Researcher: A leucine on one of the target's helices sits among three leucines of the starting design, an 80-residue minibinder. The target is a Halobacterial output domain-containing protein from Haladaptatus, possibly just one domain of it.

Target: MSSEKYLKPIQVTENDTADANGVRTSYLYDISSYITQGNTCMGIVAALASRSRQSELDLPPLGRVIDAGALDRLIEQQIVGDQQNPVSVTFPYEIYLITVSGNGTALIRT

Starting binder: SEEKKKIIIKYIVKGKEKEIVLEATKKEFKDPEKQIKKVEKQGEAQGLSKEQLEPILSKLRLALKLGLDDIKININLDEN

A model of the two together, with the target as the first chain:
């Protein structure tokens, strides 16, 4: 299994580059295959590795900032349950703000 | 010395973003029915109907039962 394989974002938005603190960007990734396998957290890790161009092994543990198993179950419940009012969950991780949606996406913002 | 935790519920209704903030200690979050009642009262004060509150309370109850905190739950009440 190649450790250099990154996900391709399905949407990239860049706002303005005038801020010395960095460009306000968002990268949207399709992680639906991970969610359907019951492993939303690995999908988020793959998206983060792709966004930061790091190995997944070098990322600080996701479990430091959120209960990964609880997040998996919450997102899984959305897929099988209430489809008329889709839900997503937003939490901070390092310099990023991560939104994971039951519709199969992870949004990585800075 | 007790640390406060948050669950922020951001919702969209009639194209407008609104939020309900639930802030409590970790211990208080282990009583989901009290927290549910707090959010229900806030939603009613913001003008939400029973039908609009149901998806909010349902997802909050699940998050609380699972022990999640320090998150934002986003719900679009306009989308079908």
């Amino acid at each position: 299994m190649s450790s250099e394989k990154y996900l391709k974002p399905i949407q990239v938005t860049e706002n303005d580059t005038a801020d010395a603190n960095g460009v306000r960007t968002s990268y949207l990734y399709d992680i639906s295959s991970y969610i359907t396998q019951g492993n939303t957290c690995m999908g988020i890790v793959a998206a983060l590795a792709s966004r930061s161009r790091q190995s997944e092994l070098d990322l600080p543990p996701l479990g430091r900032v959120i209960d990964a198993g609880a997040l998996d179950r919450l997102i899984e419940q959305q897929i099988v349950g209430d489809q008329q009012n889709p839900v997503s969950v937003t939490f901070p991780y390092e310099i990023y703000l991560i939104t994971v949606s039951g519709n199969g996406t992870a949004l990585i913002r800075t | 010395s007790e640390e406060k935790k948050k669950i922020i519920i951001k919702y969209i209704v009639k194209g407008k973003e609104k939020e309900i903030v639930l802030e409590a200690t970790k211990k208080e979050f282990k009583d989901p029915e009290k927290q549910i009642k707090k959010v229900e009262k806030q939603g009613e004060a913001q003008g939400l109907s029973k039908e609009q509150l149901e998806p909010i309370l349902s997802k909050l109850r699940l998050a609380l039962k699972l022990g999640l905190d320090d998150i934002k739950i986003n719900i679009n009440l306009d989308e079908n």

How do they meet?

Modeller: All structures and outcomes here are computed predictions, not measurements. That leucine is target L74, met by L62 and L66 on the binder's third helix and L68 in the following loop. The binder's third strand pairs with a target strand, forming backbone hydrogen bonds from K72 to target T90 and from N74 to target S88. The best design so far is the parent of each variant.

Researcher: What comes of I to N at position 73 with N to Q at position 76?

Modeller: The pair is predicted to be neutral, so the parent stays. The binder docks differently, though. Strand position 73 trades light contact with target V87 and S88 for a brush with target N39, and position 76 loses its backbone hydrogen bond to target N85.

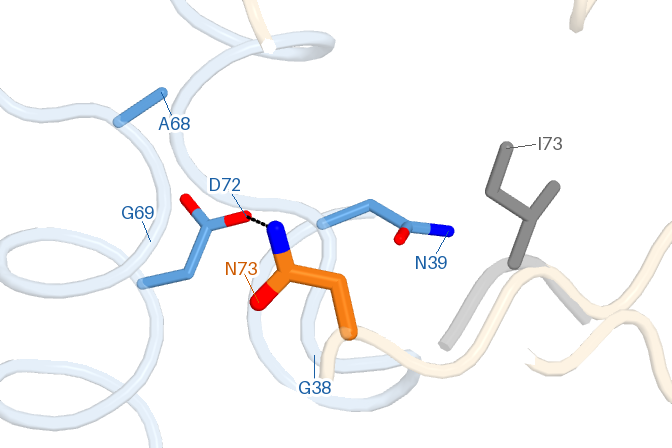
I to N at position 73, old binder laid onto the new pose, near target G38, N39 and D72; old side chains are gray, new ones orange and target residues blue. These views use one predicted model apiece and draw its polar contacts as dashes; a bond that most other predictions lack is treated as absent in the text.

Researcher: And P to E at position 32 with I to F at position 75?

Modeller: This variant ranks higher and becomes the parent. On the strand, I75 only grazes the target, whereas F75 rests against target V87. Helix position 32 has no lasting contact either way, so better hydrophobic packing is a plausible cause, though neither substitution is isolated.

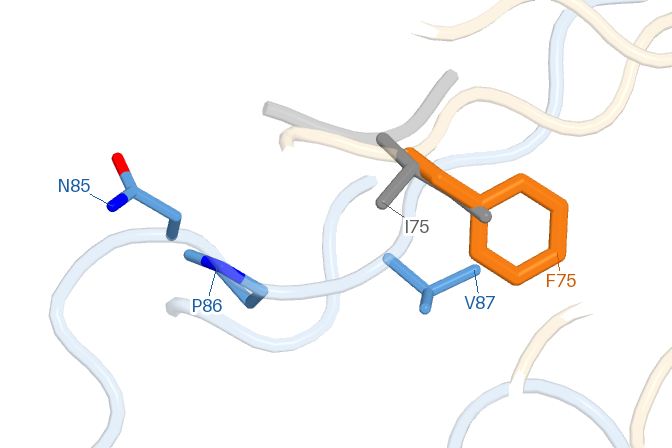
I to F at position 75, beside target N85, P86 and V87.

Researcher: What about L to V at position 62, L to N at position 68 and F to L at position 75?

Modeller: Predicted binding is much weaker, with no reliable pose. In the parent, L62 covers target L74, L68 meets target I66, A70 and L74, and F75 meets target V87. Shrinking two of these and making the other polar may remove too much hydrophobic contact.

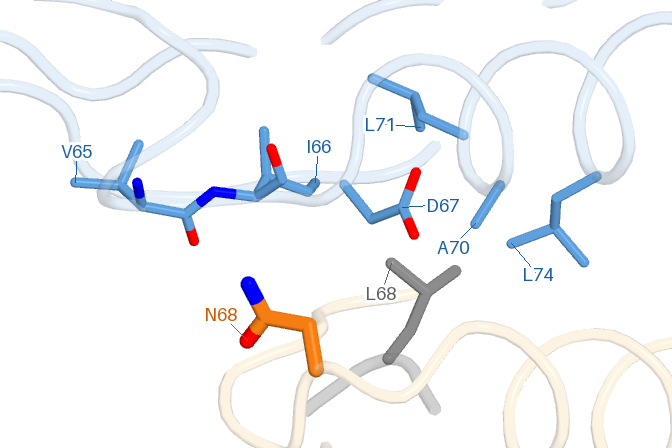
L to N at position 68, laid onto the parent's pose, near target I66, A70 and L74.

Researcher: K to A at position 59, L to M at position 68 and D to E at position 78?

Modeller: These are predicted to be deleterious. Helix residue K59 lies against target L74, which alanine hardly reaches. As the pose shifts, M68 keeps target I66 and gains F91 but leaves A70 and L74, while loop position 78 stays marginal. Thinner coverage of target L74 may contribute.

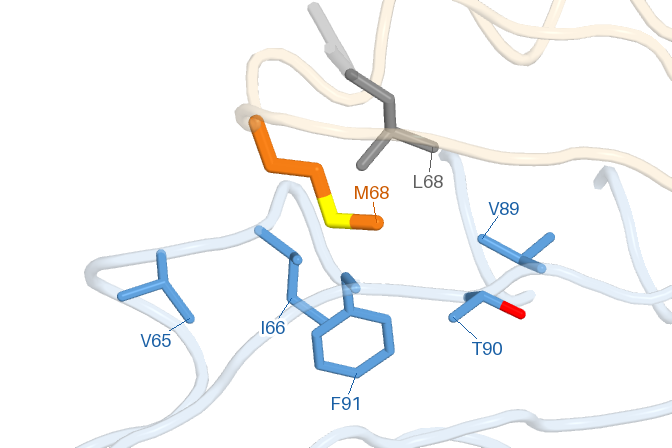
L to M at position 68, old binder laid onto the new pose, near target I66 and F91.

Researcher: How do A to D at position 63, L to K at position 66 and K to V at position 72 fare?

Modeller: They rank far lower, and the docking becomes uncertain. The parent's A63 touches target L74 and its L66 touches target A70 and R73, so the new charges would face nonpolar surface, with lysine also near an arginine. K72 bonds through its backbone, which valine could in principle preserve.

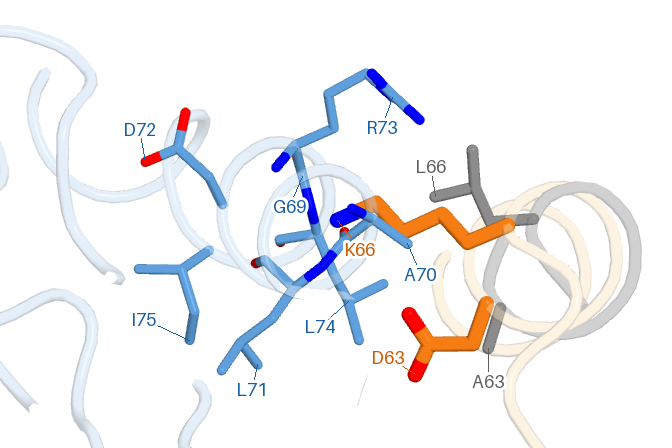
L to K at position 66 and A to D at position 63, laid onto the parent's pose, near target A70, R73 and L74.

Researcher: L to F at position 66 with I to F at position 71?

Modeller: The pair is predicted to diminish binding sharply, and no dependable pose emerges. Rings may be too bulky where L66 meets the target helix or where strand residue I71 meets target V89.

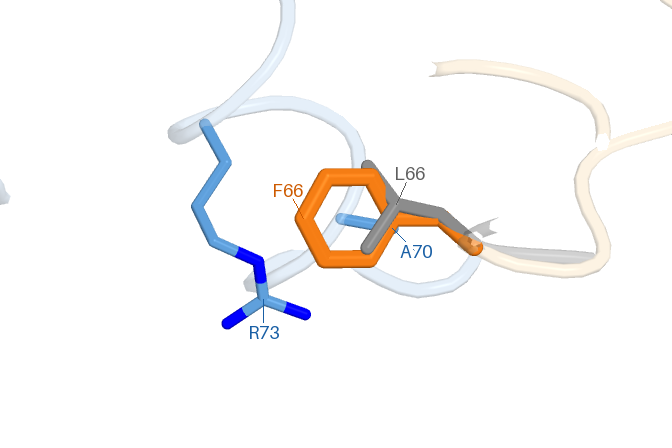
L to F at position 66, laid onto the parent's pose, near target A70 and R73.

Researcher: K to V at position 59, I to L at position 71 and N to P at position 76?

Modeller: The variant ranks lower. V59 and L71 only skim target L74 and V89, respectively, where their predecessors sit firmly. P76 settles against target N85, but the pose shifts and binder N74 loses a hydrogen bond to the backbone of target S88. These losses seem to outweigh the gains.

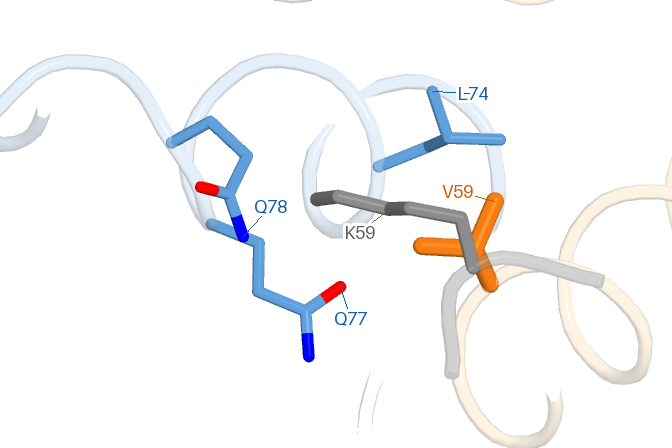
K to V at position 59, near target L74, Q77 and Q78.

Researcher: L to Y at position 66, D to N at position 70 and E to V at position 79?

Modeller: Predicted binding is weaker, again without a trustworthy pose. The parent's D70 and E79 make only glancing contacts, so suspicion falls on replacing L66 against target A70 and R73, though that is an inference.

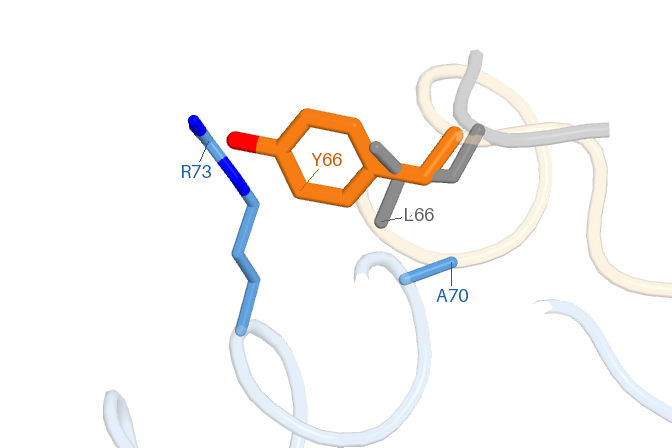
L to Y at position 66, near target A70 and R73.

Researcher: A to V at position 63, N to W at position 74 and E to P at position 79?

Modeller: The ranking is essentially unchanged, and the parent stays. V63 still meets target L74, while P79 has no stable contact. W74 gives up asparagine's other hydrogen bonds to target S88 and T90 but keeps the backbone pairing with S88, suggesting that the pairing matters more.

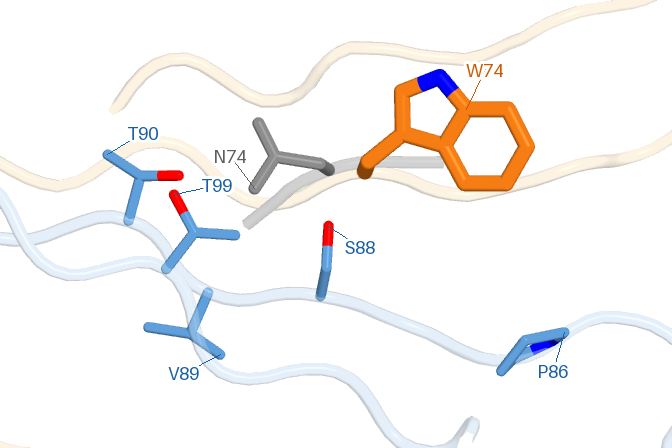
N to W at position 74, near target S88 and T90.

Researcher: K to E at position 41, P to K at position 55 and L to P at position 68?

Modeller: Together they are predicted to boost binding greatly, giving a new parent. The contacts do not readily explain it: helix positions 41 and 55 have no lasting target contact before or after, and P68 loses leucine's. The pose shifts, and binder L66 gains a backbone hydrogen bond to target D67. Proline may favorably restrain the loop, but it is not isolated.

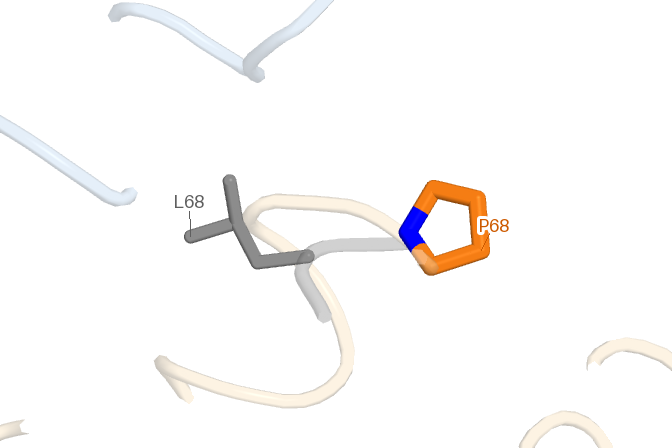
L to P at position 68, old binder laid onto the new pose, with no target residue close enough to draw.

Researcher: K to Y at position 59 with K to S at position 72?

Modeller: This is predicted to be deleterious. Tyrosine presses against target L74, Q77 and V87, where this parent's lysine makes little contact, and S72 keeps the backbone bond to target T90. The contacts leave the decline unexplained, although both substitutions remove a positive charge.

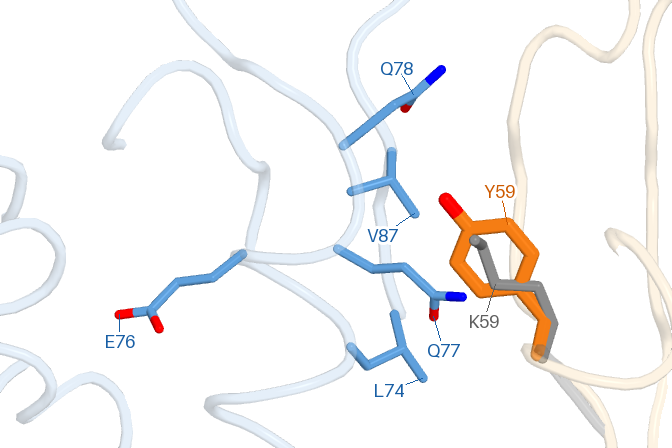
K to Y at position 59, near target L74, Q77 and V87.

Researcher: K to E at position 59, F to H at position 75 and E to D at position 79?

Modeller: It ranks far lower, with no convincing pose. Glutamate could be repelled by nearby target E76, and histidine is a more polar partner for target V87. Position 79 scarcely contacts the target in the parent.

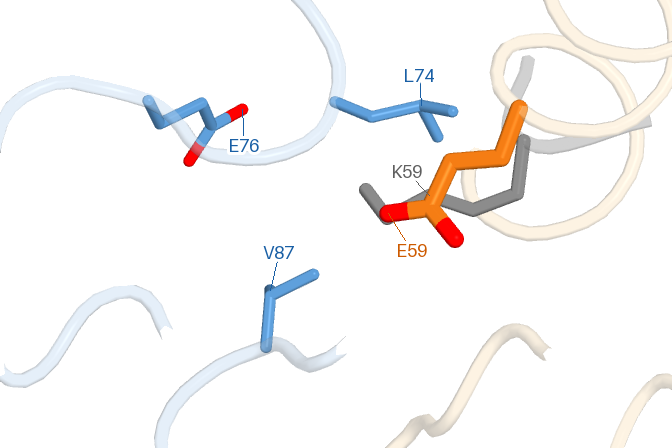
K to E at position 59, laid onto the parent's pose, near target L74, E76 and V87.

Researcher: D to W at position 70, F to V at position 75 and N to Q at position 80?

Modeller: Predicted binding is stronger, and all three carry forward. Strand residue D70 only brushes target T90, F91 and P92, whereas tryptophan lies against all three, a broad ring suiting a largely nonpolar patch. V75 still meets target V87, and terminal position 80 stays free. Binder P68 also gains contact with target I66 and F91. Tryptophan is the likeliest contributor, but is not isolated.

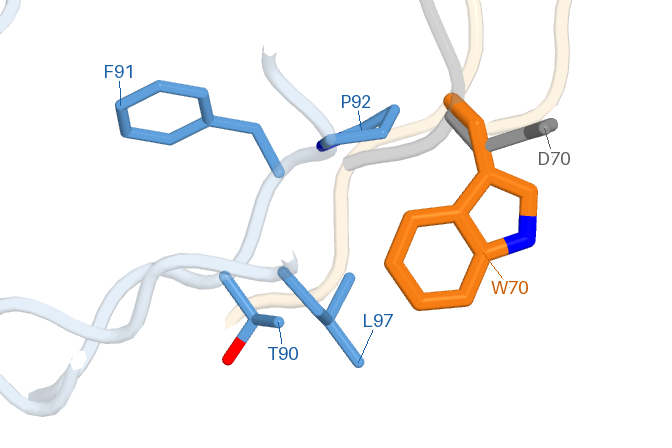
D to W at position 70, beside target T90, F91 and P92.

Researcher: P to F at position 68 with W to F at position 70?

Modeller: The pair is predicted to be strongly deleterious. F68 keeps target I66 and F91 but loses V65, and the smaller ring at position 70 retains only target P92. Binder L66 also loses its backbone bond to target D67, so both loop shape and coverage may suffer.

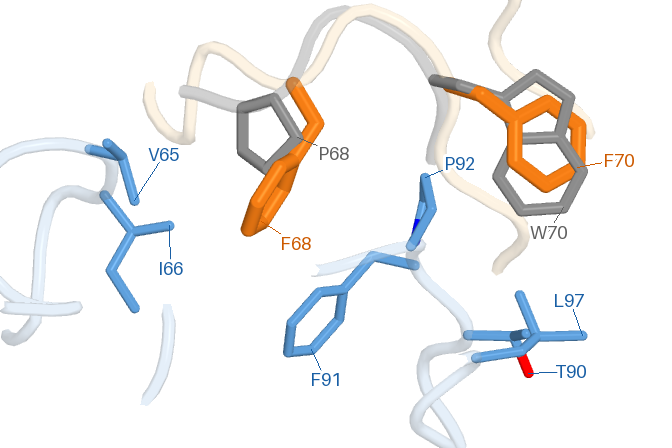
P to F at position 68 and W to F at position 70, near target V65, I66, F91 and P92.

Researcher: L to F at position 62 with A to F at position 63?

Modeller: That ranks much lower. F62 adds target Q77 to leucine's contacts with R73 and L74, and F63 presses on target L74. However, binder L66 loses that leucine, and binder W70 and K72 lose packing against target T90. Adjacent rings may crowd the interface.

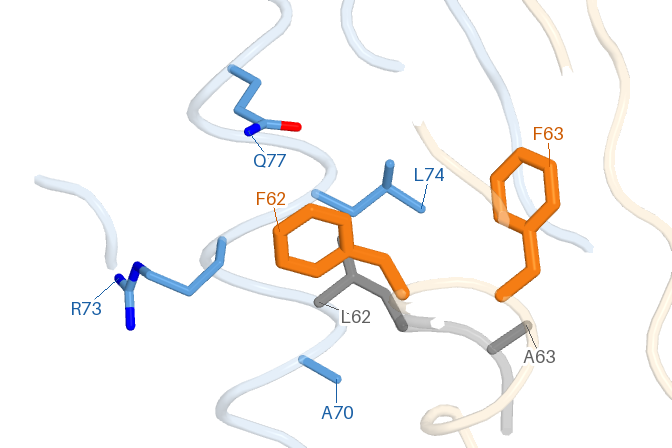
L to F at position 62 and A to F at position 63, near target R73, L74 and Q77.

Researcher: L to F at position 62, K to E at position 72 and E to D at position 79?

Modeller: The set is predicted to be neutral, leaving the parent in place. F62 keeps target R73 and L74, and E72 keeps its backbone bond to target T90. D79 eases a like-charge approach to target D82, while binder N74 loses a hydrogen bond to target S88. F62 seems tolerable here, which points to F63, or the two rings together, in the previous decline.

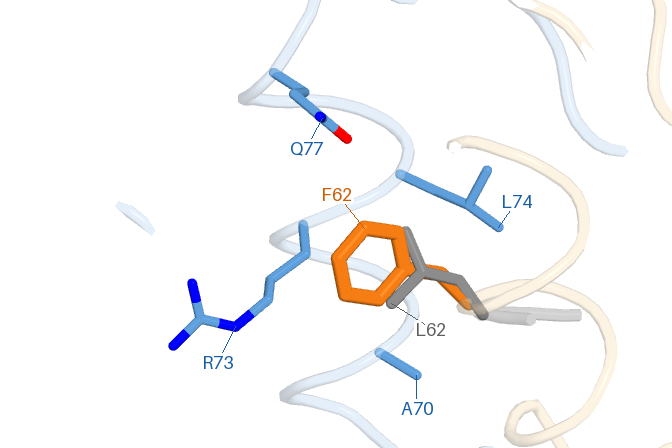
L to F at position 62, near target R73 and L74.

Researcher: Which design is best overall?

Modeller: The one carrying E32, E41, K55, P68, W70, V75 and Q80. It ranks far higher than the start, with a confidently predicted interface.

Final binder: SEEKKKIIIKYIVKGKEKEIVLEATKKEFKDEEKQIKKVEEQGEAQGLSKEQLEKILSKLRLALKLGPDWIKINVNLDEQ

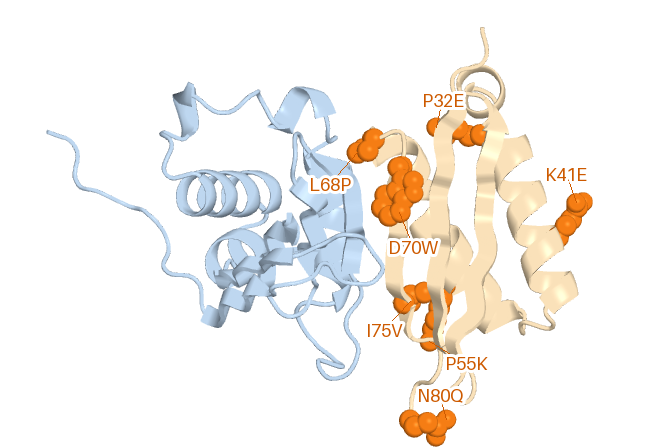
The final complex, target pale blue and binder pale orange, with side chains that differ from the start as orange spheres.

Researcher: What does this target want from a binder?

Modeller: The predictions favor hydrophobic cover for the target helix around A70 and L74, from binder L62 and L66, with a small residue at 63. Binder K59 reaches target L74 and hydrogen bonds to Q77. They favor proline at 68 beside target V65, I66 and F91, tryptophan at 70 over target T90 to P92, and valine or phenylalanine at 75 against target V87. Binder positions 72 and 74 need backbone pairing with target T90 and S88, and appear more tolerant in their side chains.

Although the substitutions come in groups, the predictions caution against replacing K59, putting charges or rings at 63 or 66, and pairing a ring at 68 with a smaller one at 70.